Researcher: The surface this nanobody covers is a strand and a neighbouring helix on a DUF1652 domain-containing protein from Pseudomonas.

The target sequence is MRRSFPAACVLLQEHFAPLGVDASMDSPHSMLVRILQPGTGATLLSIAGIACSTSLHRDDIARIIDEIESDMRLLQPQLLSRHC

The starting nanobody is QVQLQESGGGLVQPGGSLTLSCAASGYTFGILSTGWFRQAPGKENEGVAAISRKTGRTTYADSVKGRFTISRDNAKDTVYLRMNSLKPEDTAIYYCASLEYDPELGEYPKYWGQGTQVTVSS

Backbone model:
Amino acid sequence: MRRSFPAACVLLQEHFAPLGVDASMDSPHSMLVRILQPGTGATLLSIAGIACSTSLHRDDIARIIDEIESDMRLLQPQLLSRHC
Amino acid sequence: QVQLQESGGGLVQPGGSLTLSCAASGYTFGILSTGWFRQAPGKENEGVAAISRKTGRTTYADSVKGRFTISRDNAKDTVYLRMNSLKPEDTAIYYCASLEYDPELGEYPKYWGQGTQVTVSS
């Protein structure tokens, strides 16, 4: 099943809650993601160059999640601990 | 085995610039990404930036976004961290790390360089 980019962003927000996710396409084929502190909305992490399109398959959404989690684990591991 | 060597650290004034280099040698086939980390006196190690070897995806901690740029030269097996608009709070020992796959941890820093000191005087 394919989803529009806005619908995919809703899924990302649901997956990472309570962290905020601000996602936008910065080109027809890539997206920028900011991970946000709950409550304050302060940016914690910025990721550029994630491949995407305006129509995303389930596997694309899973890949995007995996890339974000990998970067969080690497640069901000505290964001994944204690809040699975 | 992978060996990493940082270079390019030094003393700069606030607002100044430095470029750090991370040269990789040895058996580099397993490296998925290169990350830069820093540790200031009395603080825990923090991740600064990472670049994917395969895709070129870049990621930055918010404290350095817009001021630091990570890049790579695949022909030289070298990753760079260009640091502009340096602030006293950027003072730290900077380490590069090769990031490799672990079945439980995913990409994680497996090999580390010895570190290079960056000092921004106020």

What holds them together?

Modeller: Every structure and outcome here is computed, not measured. Numbering runs sequentially along each chain, without an antibody scheme. Binder Thr58 and Tyr60 form backbone hydrogen bonds with Ala48 and Ser46 of the target strand. On the target helix, Glu67 and Asp71 form salt bridges with binder Arg57, and Leu74 meets binder Phe37 and Leu99.

Researcher: The first mutant is Ala50Tyr, in CDR2, where alanine grazes target Leu74 and Leu75. How does it fare?

Modeller: Predicted affinity decreases, and no reliable pose emerges. A ring probably needs more room than the helix leaves. The starting design remains the incumbent, the best so far.

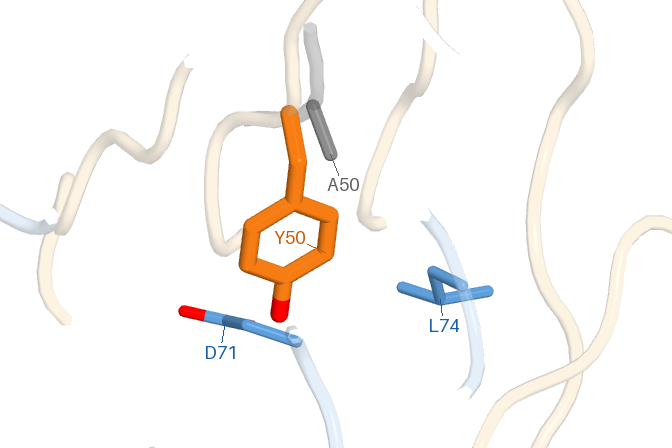
Ala50Tyr near target Asp71 and Leu74, with the old side chain gray, the new one orange and target residues blue. These views use one predicted model apiece and draw its polar contacts as dashes; the description keeps to bonds found in a majority of the models.

Researcher: What about Gly106Trp? This CDR3 glycine has no consistent target contact.

Modeller: The modelled interaction gets weaker and the placement becomes uncertain. The loop may need glycine's flexibility or small size, so the incumbent keeps it.

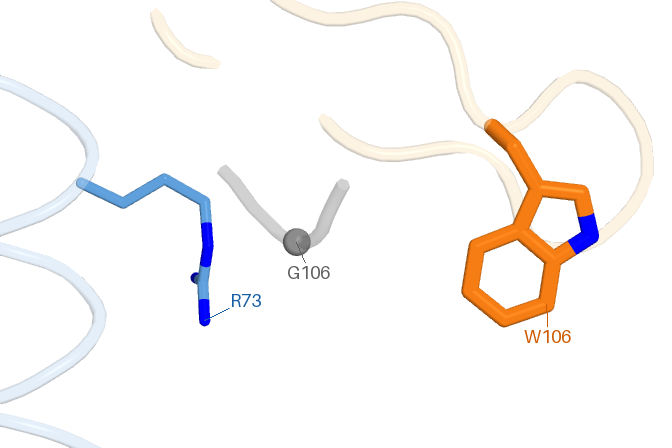
Gly106Trp, laid onto the earlier pose, with target Arg73.

Researcher: And Gly106Phe, at that same glycine?

Modeller: Again predicted affinity decreases, without a dependable pose. Both aromatics may crowd or distort the loop, and neither is kept.

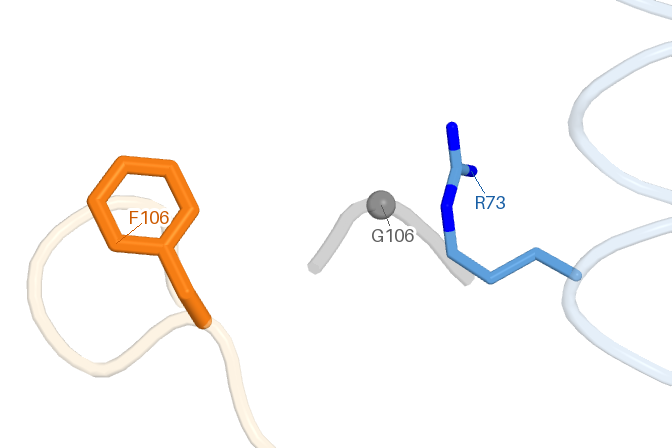
Gly106Phe, laid onto the earlier pose, with target Arg73.

Researcher: Next come Tyr108Trp and Pro109Ile together, in CDR3. The tyrosine has no regular contact, and the proline brushes target Leu74.

Modeller: Predicted affinity increases, making this the incumbent. Trp108 lies against target Arg73, while Ile109 has no lasting contact. Binder Phe37 and Ala50 now press against target Leu75, and binder Leu99 reaches Arg73. A broad indole suits arginine's flat, charged end, but removing proline could also reshape the loop, so the credit belongs to the pair.

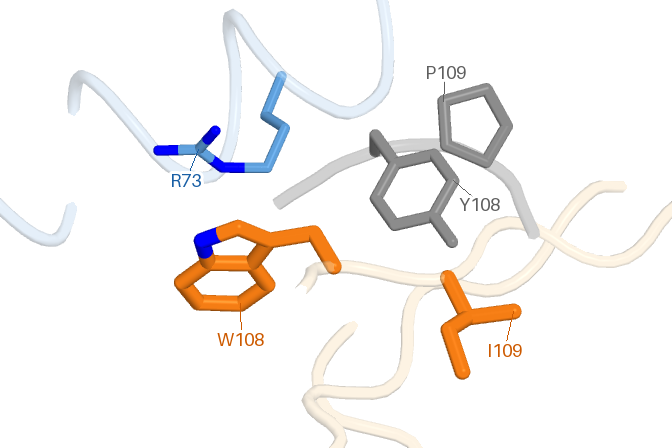
Tyr108Trp and Pro109Ile with target Arg73, the old binder laid onto the new pose.

Researcher: Phe29Tyr adds a hydroxyl in CDR1, where phenylalanine makes no sustained target contact. What follows?

Modeller: The modelled interaction gets stronger, and Tyr29 joins the incumbent. It also stays off the target, so contacts do not explain the gain.

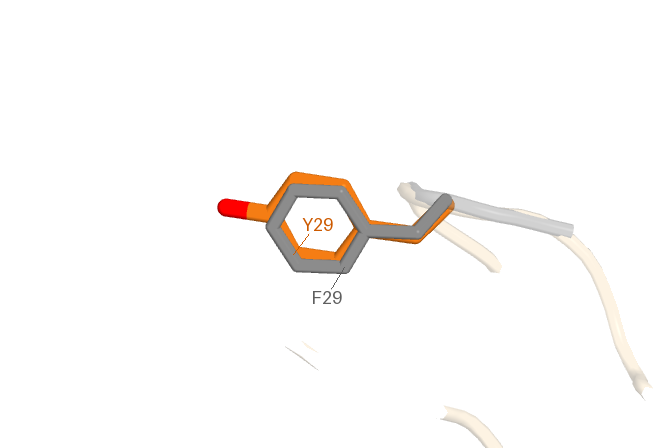
Phe29Tyr, with no target residue close enough to draw.

Researcher: How about Thr58Ala? This CDR2 threonine pairs its backbone with target Ala48.

Modeller: Predicted affinity decreases sharply, with no convincing pose, so threonine stays. Alanine has the same backbone groups but is less inclined to form a strand, which may undermine the pairing.

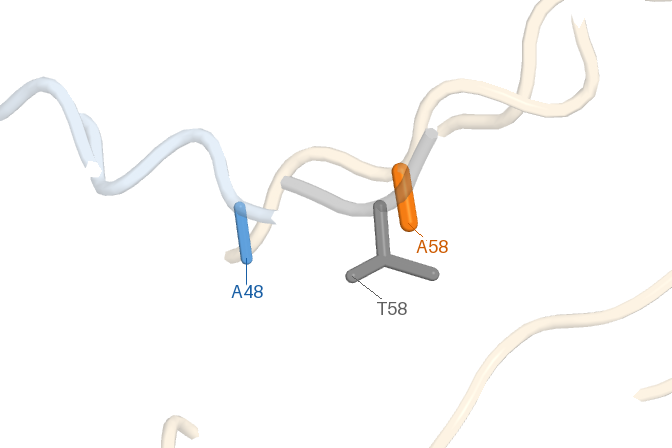
Thr58Ala beside target Ala48.

Researcher: Now Arg57Phe with Leu99Val. In CDR2, the arginine rests against target Ile47, Ile50 and Glu67, hydrogen-bonds to the Glu67 backbone, and forms those salt bridges. In CDR3, the leucine contacts target Arg73 and Leu74.

Modeller: The modelled interaction gets much weaker, the pose is unresolved, and the incumbent stands. Phenylalanine cannot form salt bridges, and valine has a shorter reach than leucine. Either could be responsible.

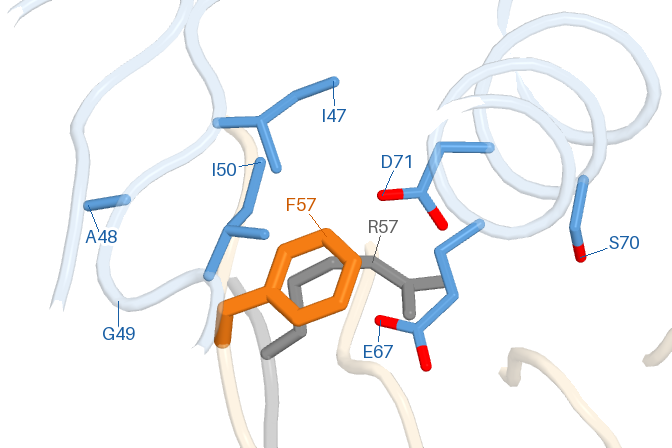
Arg57Phe near target Ile47, Ile50, Glu67 and Asp71.

Researcher: Take Ser33Thr with Arg57Ile. The CDR1 serine lightly touches target Ser70 and Leu74, and the arginine again starts against the isoleucines and acids.

Modeller: There is a large decrease in predicted affinity and no trustworthy placement, so neither is kept. Isoleucine leaves the target's acids without their positive partner, a plausible cause, though threonine's extra methyl may contribute.

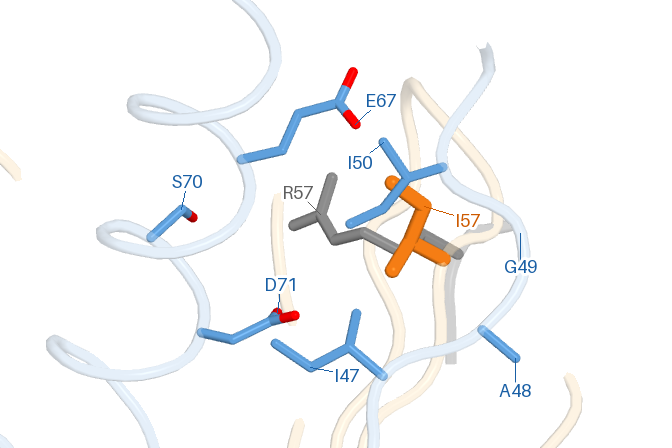
Arg57Ile, laid onto the earlier pose, near target Ile47, Ile50, Glu67 and Asp71.

Researcher: What does Ala97Lys do? This alanine at the base of CDR3 just skims target Leu74.

Modeller: It makes the modelled interaction much weaker and is dropped. Lys97 contacts Leu74 and hydrogen-bonds to its backbone, but binder Lys110, which does both in the incumbent, loses them. The new lysine seems to displace an existing partner, perhaps while burying charge in a cramped spot.

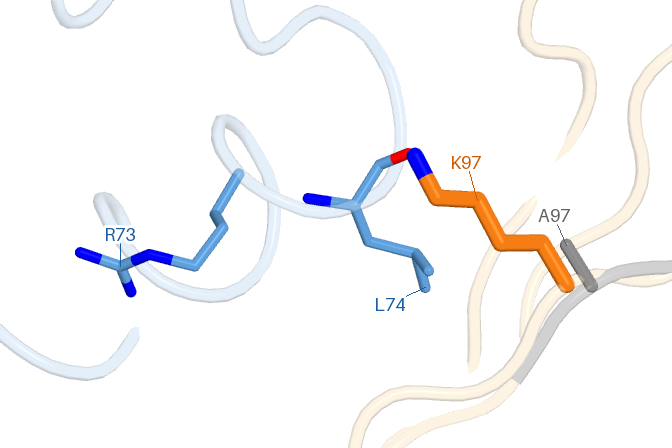
Ala97Lys beside target Arg73 and Leu74.

Researcher: And Leu99Phe alone, replacing the leucine against target Arg73 and Leu74?

Modeller: Predicted affinity decreases steeply and the nanobody has no well-defined placement. The ring is hydrophobic but probably too bulky here. The incumbent is unchanged.

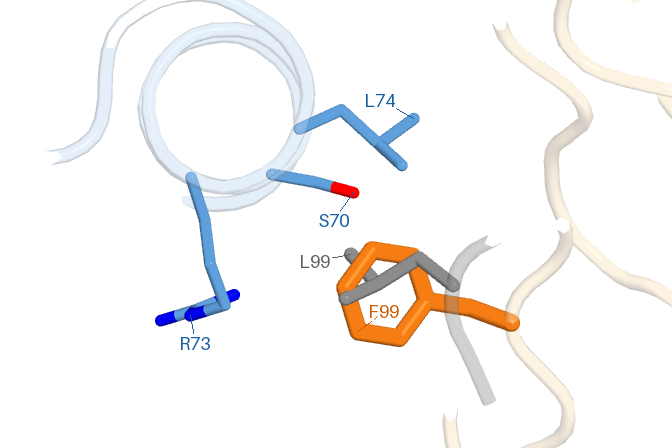
Leu99Phe near target Ser70, Arg73 and Leu74.

Researcher: Thr58Tyr changes the residue whose backbone pairs with target Ala48. What happens?

Modeller: Predicted affinity is about the same, so the incumbent keeps threonine. Tyr58 preserves the backbone bond and leans on Ala48, while binder Thr59 loses its packing against target Asp71. Tyrosine and threonine both suit strands better than alanine does, which may explain all three results.

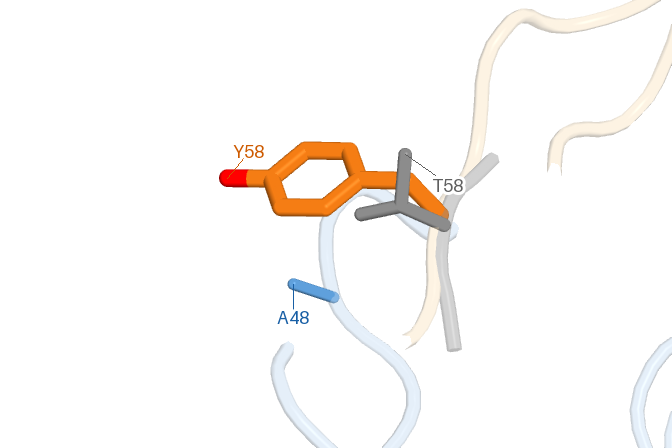
Thr58Tyr beside target Ala48.

Researcher: What of Ala50Met? The alanine now sits against target Leu75.

Modeller: The modelled interaction gets far weaker, with no credible pose. Flexible methionine fails as rigid tyrosine does, suggesting that space is the limit. Alanine stays.

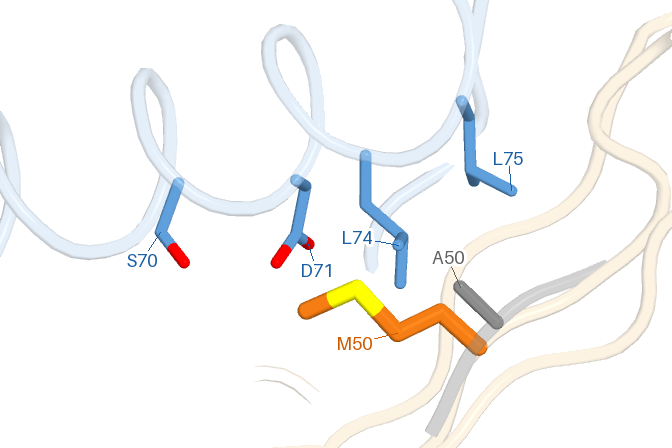
Ala50Met near target Ser70, Asp71, Leu74 and Leu75.

Researcher: Arg57Asp reverses the charge of the residue touching target Ile47 and Ile50 and bridging Glu67 and Asp71. The outcome?

Modeller: Predicted affinity decreases greatly, and the pose is uncertain. Aspartate would face like charges and cover little of the isoleucines. This single replacement supports the importance of arginine, which is retained.

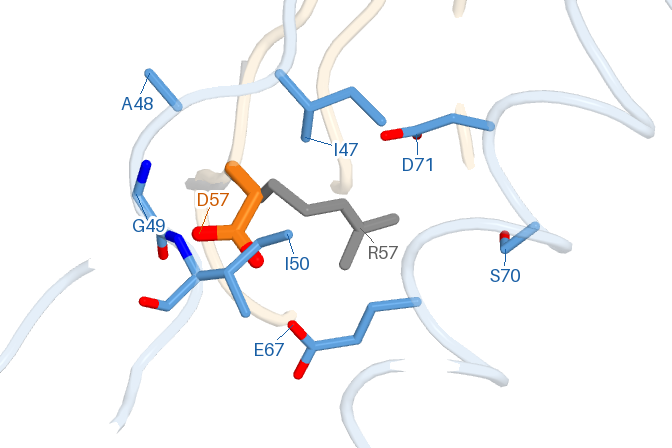
Arg57Asp, laid onto the earlier pose, near target Ile47, Ile50, Glu67 and Asp71.

Researcher: Ser33Gly removes the side chain that brushes target Ser70 and Leu74. Does that matter?

Modeller: The modelled interaction gets much weaker, so serine stays. Gly33 still grazes Leu74 but no longer Ser70. So small a contact change hardly explains the loss; glycine might loosen the nanobody's own backbone.

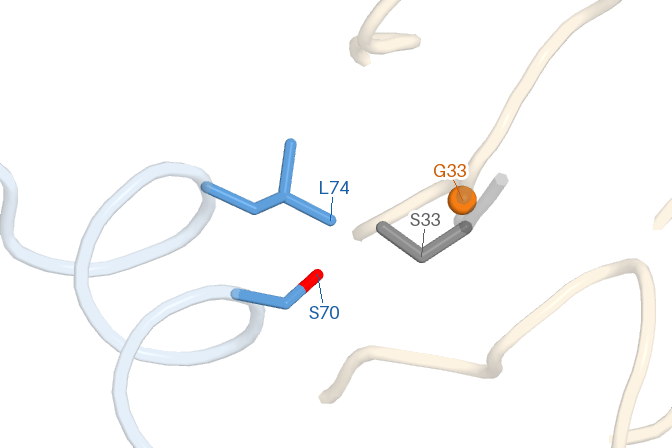
Ser33Gly beside target Ser70 and Leu74.

Researcher: Consider Trp108Tyr with Ile109Pro, restoring the original residues. Tryptophan contacts target Arg73, and isoleucine has no regular partner.

Modeller: A large decrease in predicted affinity follows. Tyr108 leaves Arg73, and Pro109 brushes target Leu74. Binder Phe37 and Ala50 lose their packing with target Leu75, as does binder Leu99 with Arg73. Binder Leu105 regains a backbone hydrogen bond to Arg73, apparently too little to compensate. Trp108 and Ile109 stay, their separate contributions still unknown.

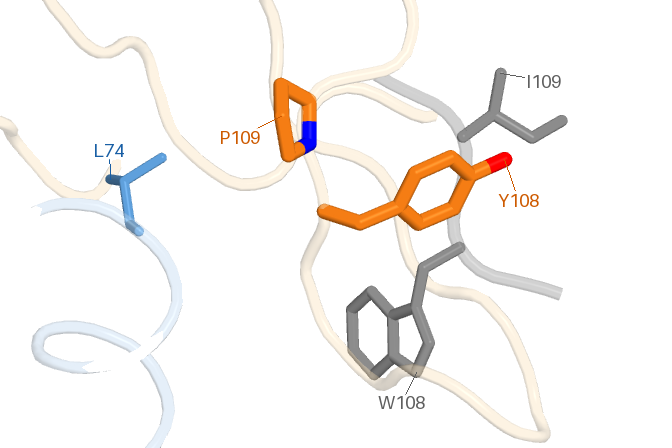
Trp108Tyr and Ile109Pro with target Leu74, the old binder laid onto the new pose.

Researcher: How does Gly30Asn fare? This CDR1 glycine has no persistent target contact.

Modeller: Predicted affinity increases, and the mutant becomes the incumbent. Asn30 has no such contact either, so the interface offers no explanation, though an effect on loop shape is possible.

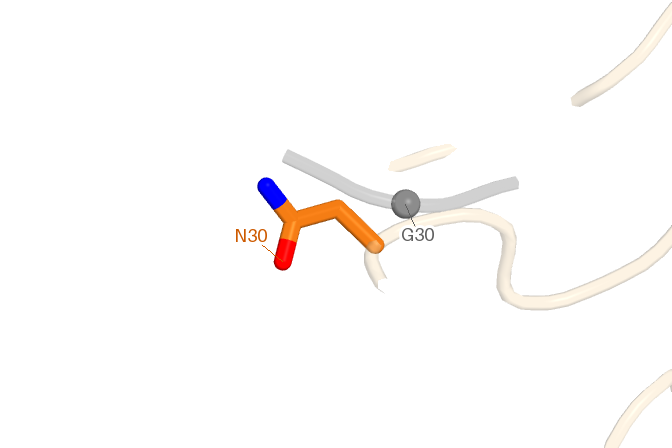
Gly30Asn, with no target residue close enough to draw.

Researcher: And Leu99Pro, at the leucine touching target Arg73 and Leu74?

Modeller: The modelled interaction gets stronger, and proline is carried forward. It keeps the Leu74 contact but gives up Arg73. Binder Asp62 gains a backbone hydrogen bond with target Leu44, while binder Lys110 loses its bond to the Leu74 backbone. Proline is compact and restricts the backbone, so it may steady CDR3 in a way that leucine, phenylalanine and valine cannot.

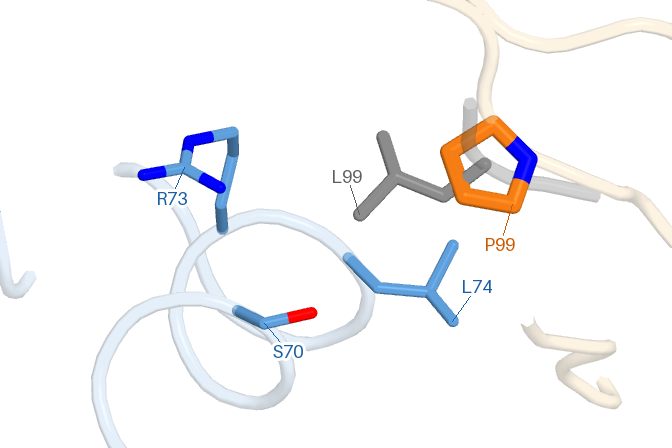
Leu99Pro near target Ser70, Arg73 and Leu74.

Researcher: What about Gly35Asn with Thr59Lys? The CDR1 glycine skims target Leu74. The CDR2 threonine nestles among target Leu45, Ile47, Asp71 and Leu75, and hydrogen-bonds to Asp71.

Modeller: Predicted affinity decreases heavily, no reliable pose remains, and neither is kept. Lysine may be too long and charged for that largely hydrophobic niche, and asparagine may crowd Leu74. Their effects cannot be separated.

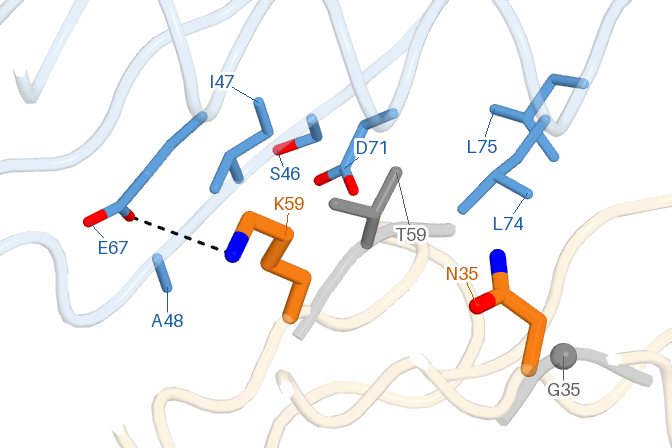
Thr59Lys and Gly35Asn near target Ile47, Asp71, Leu74 and Leu75.

Researcher: Which design comes out best overall?

Modeller: The one carrying Phe29Tyr, Gly30Asn, Leu99Pro, Tyr108Trp and Pro109Ile. Its predicted affinity is far higher than the start's, and its interface is modelled with confidence.

Its sequence is QVQLQESGGGLVQPGGSLTLSCAASGYTYNILSTGWFRQAPGKENEGVAAISRKTGRTTYADSVKGRFTISRDNAKDTVYLRMNSLKPEDTAIYYCASPEYDPELGEWIKYWGQGTQVTVSS

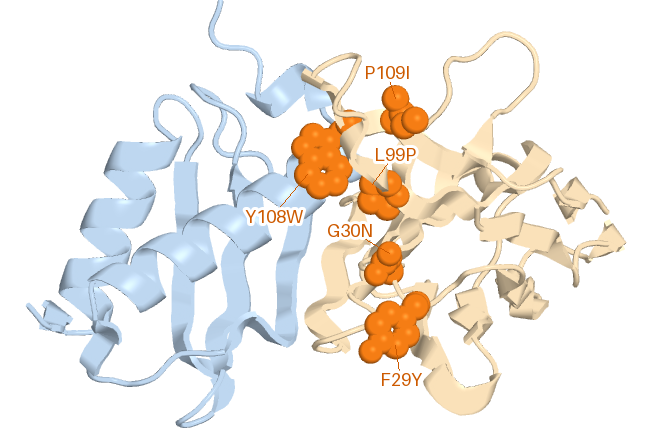
The whole final complex, with the target pale blue, the binder pale orange and side chains that differ from the start as orange spheres.

Researcher: So what does this target want from a binder?

Modeller: Along the strand, the predictions favor backbone pairing of binder Thr58, Tyr60 and Asp62 with target Ala48, Ser46 and Leu44, with a strand-friendly side chain at 58. They favor arginine at binder position 57, long enough to cover target Ile47 and Ile50 and positively charged to meet Glu67 and Asp71. Beside it, binder Thr59 offers both a snug fit and a hydroxyl for Asp71.

On the helix, they favor close hydrophobic packing around target Leu74 and Leu75 from binder Phe37, a small Ala50 and a compact Pro99, with Lys110 also against Leu74. Binder Trp108, accompanied by Ile109, covers target Arg73. Binder Tyr29 and Asn30 are favored for reasons the contacts leave open.

The predictions argue against bulk at binder positions 50, 99 and 106, losing the positive charge at 57, alanine at 58, glycine at 33 and lysine at 97.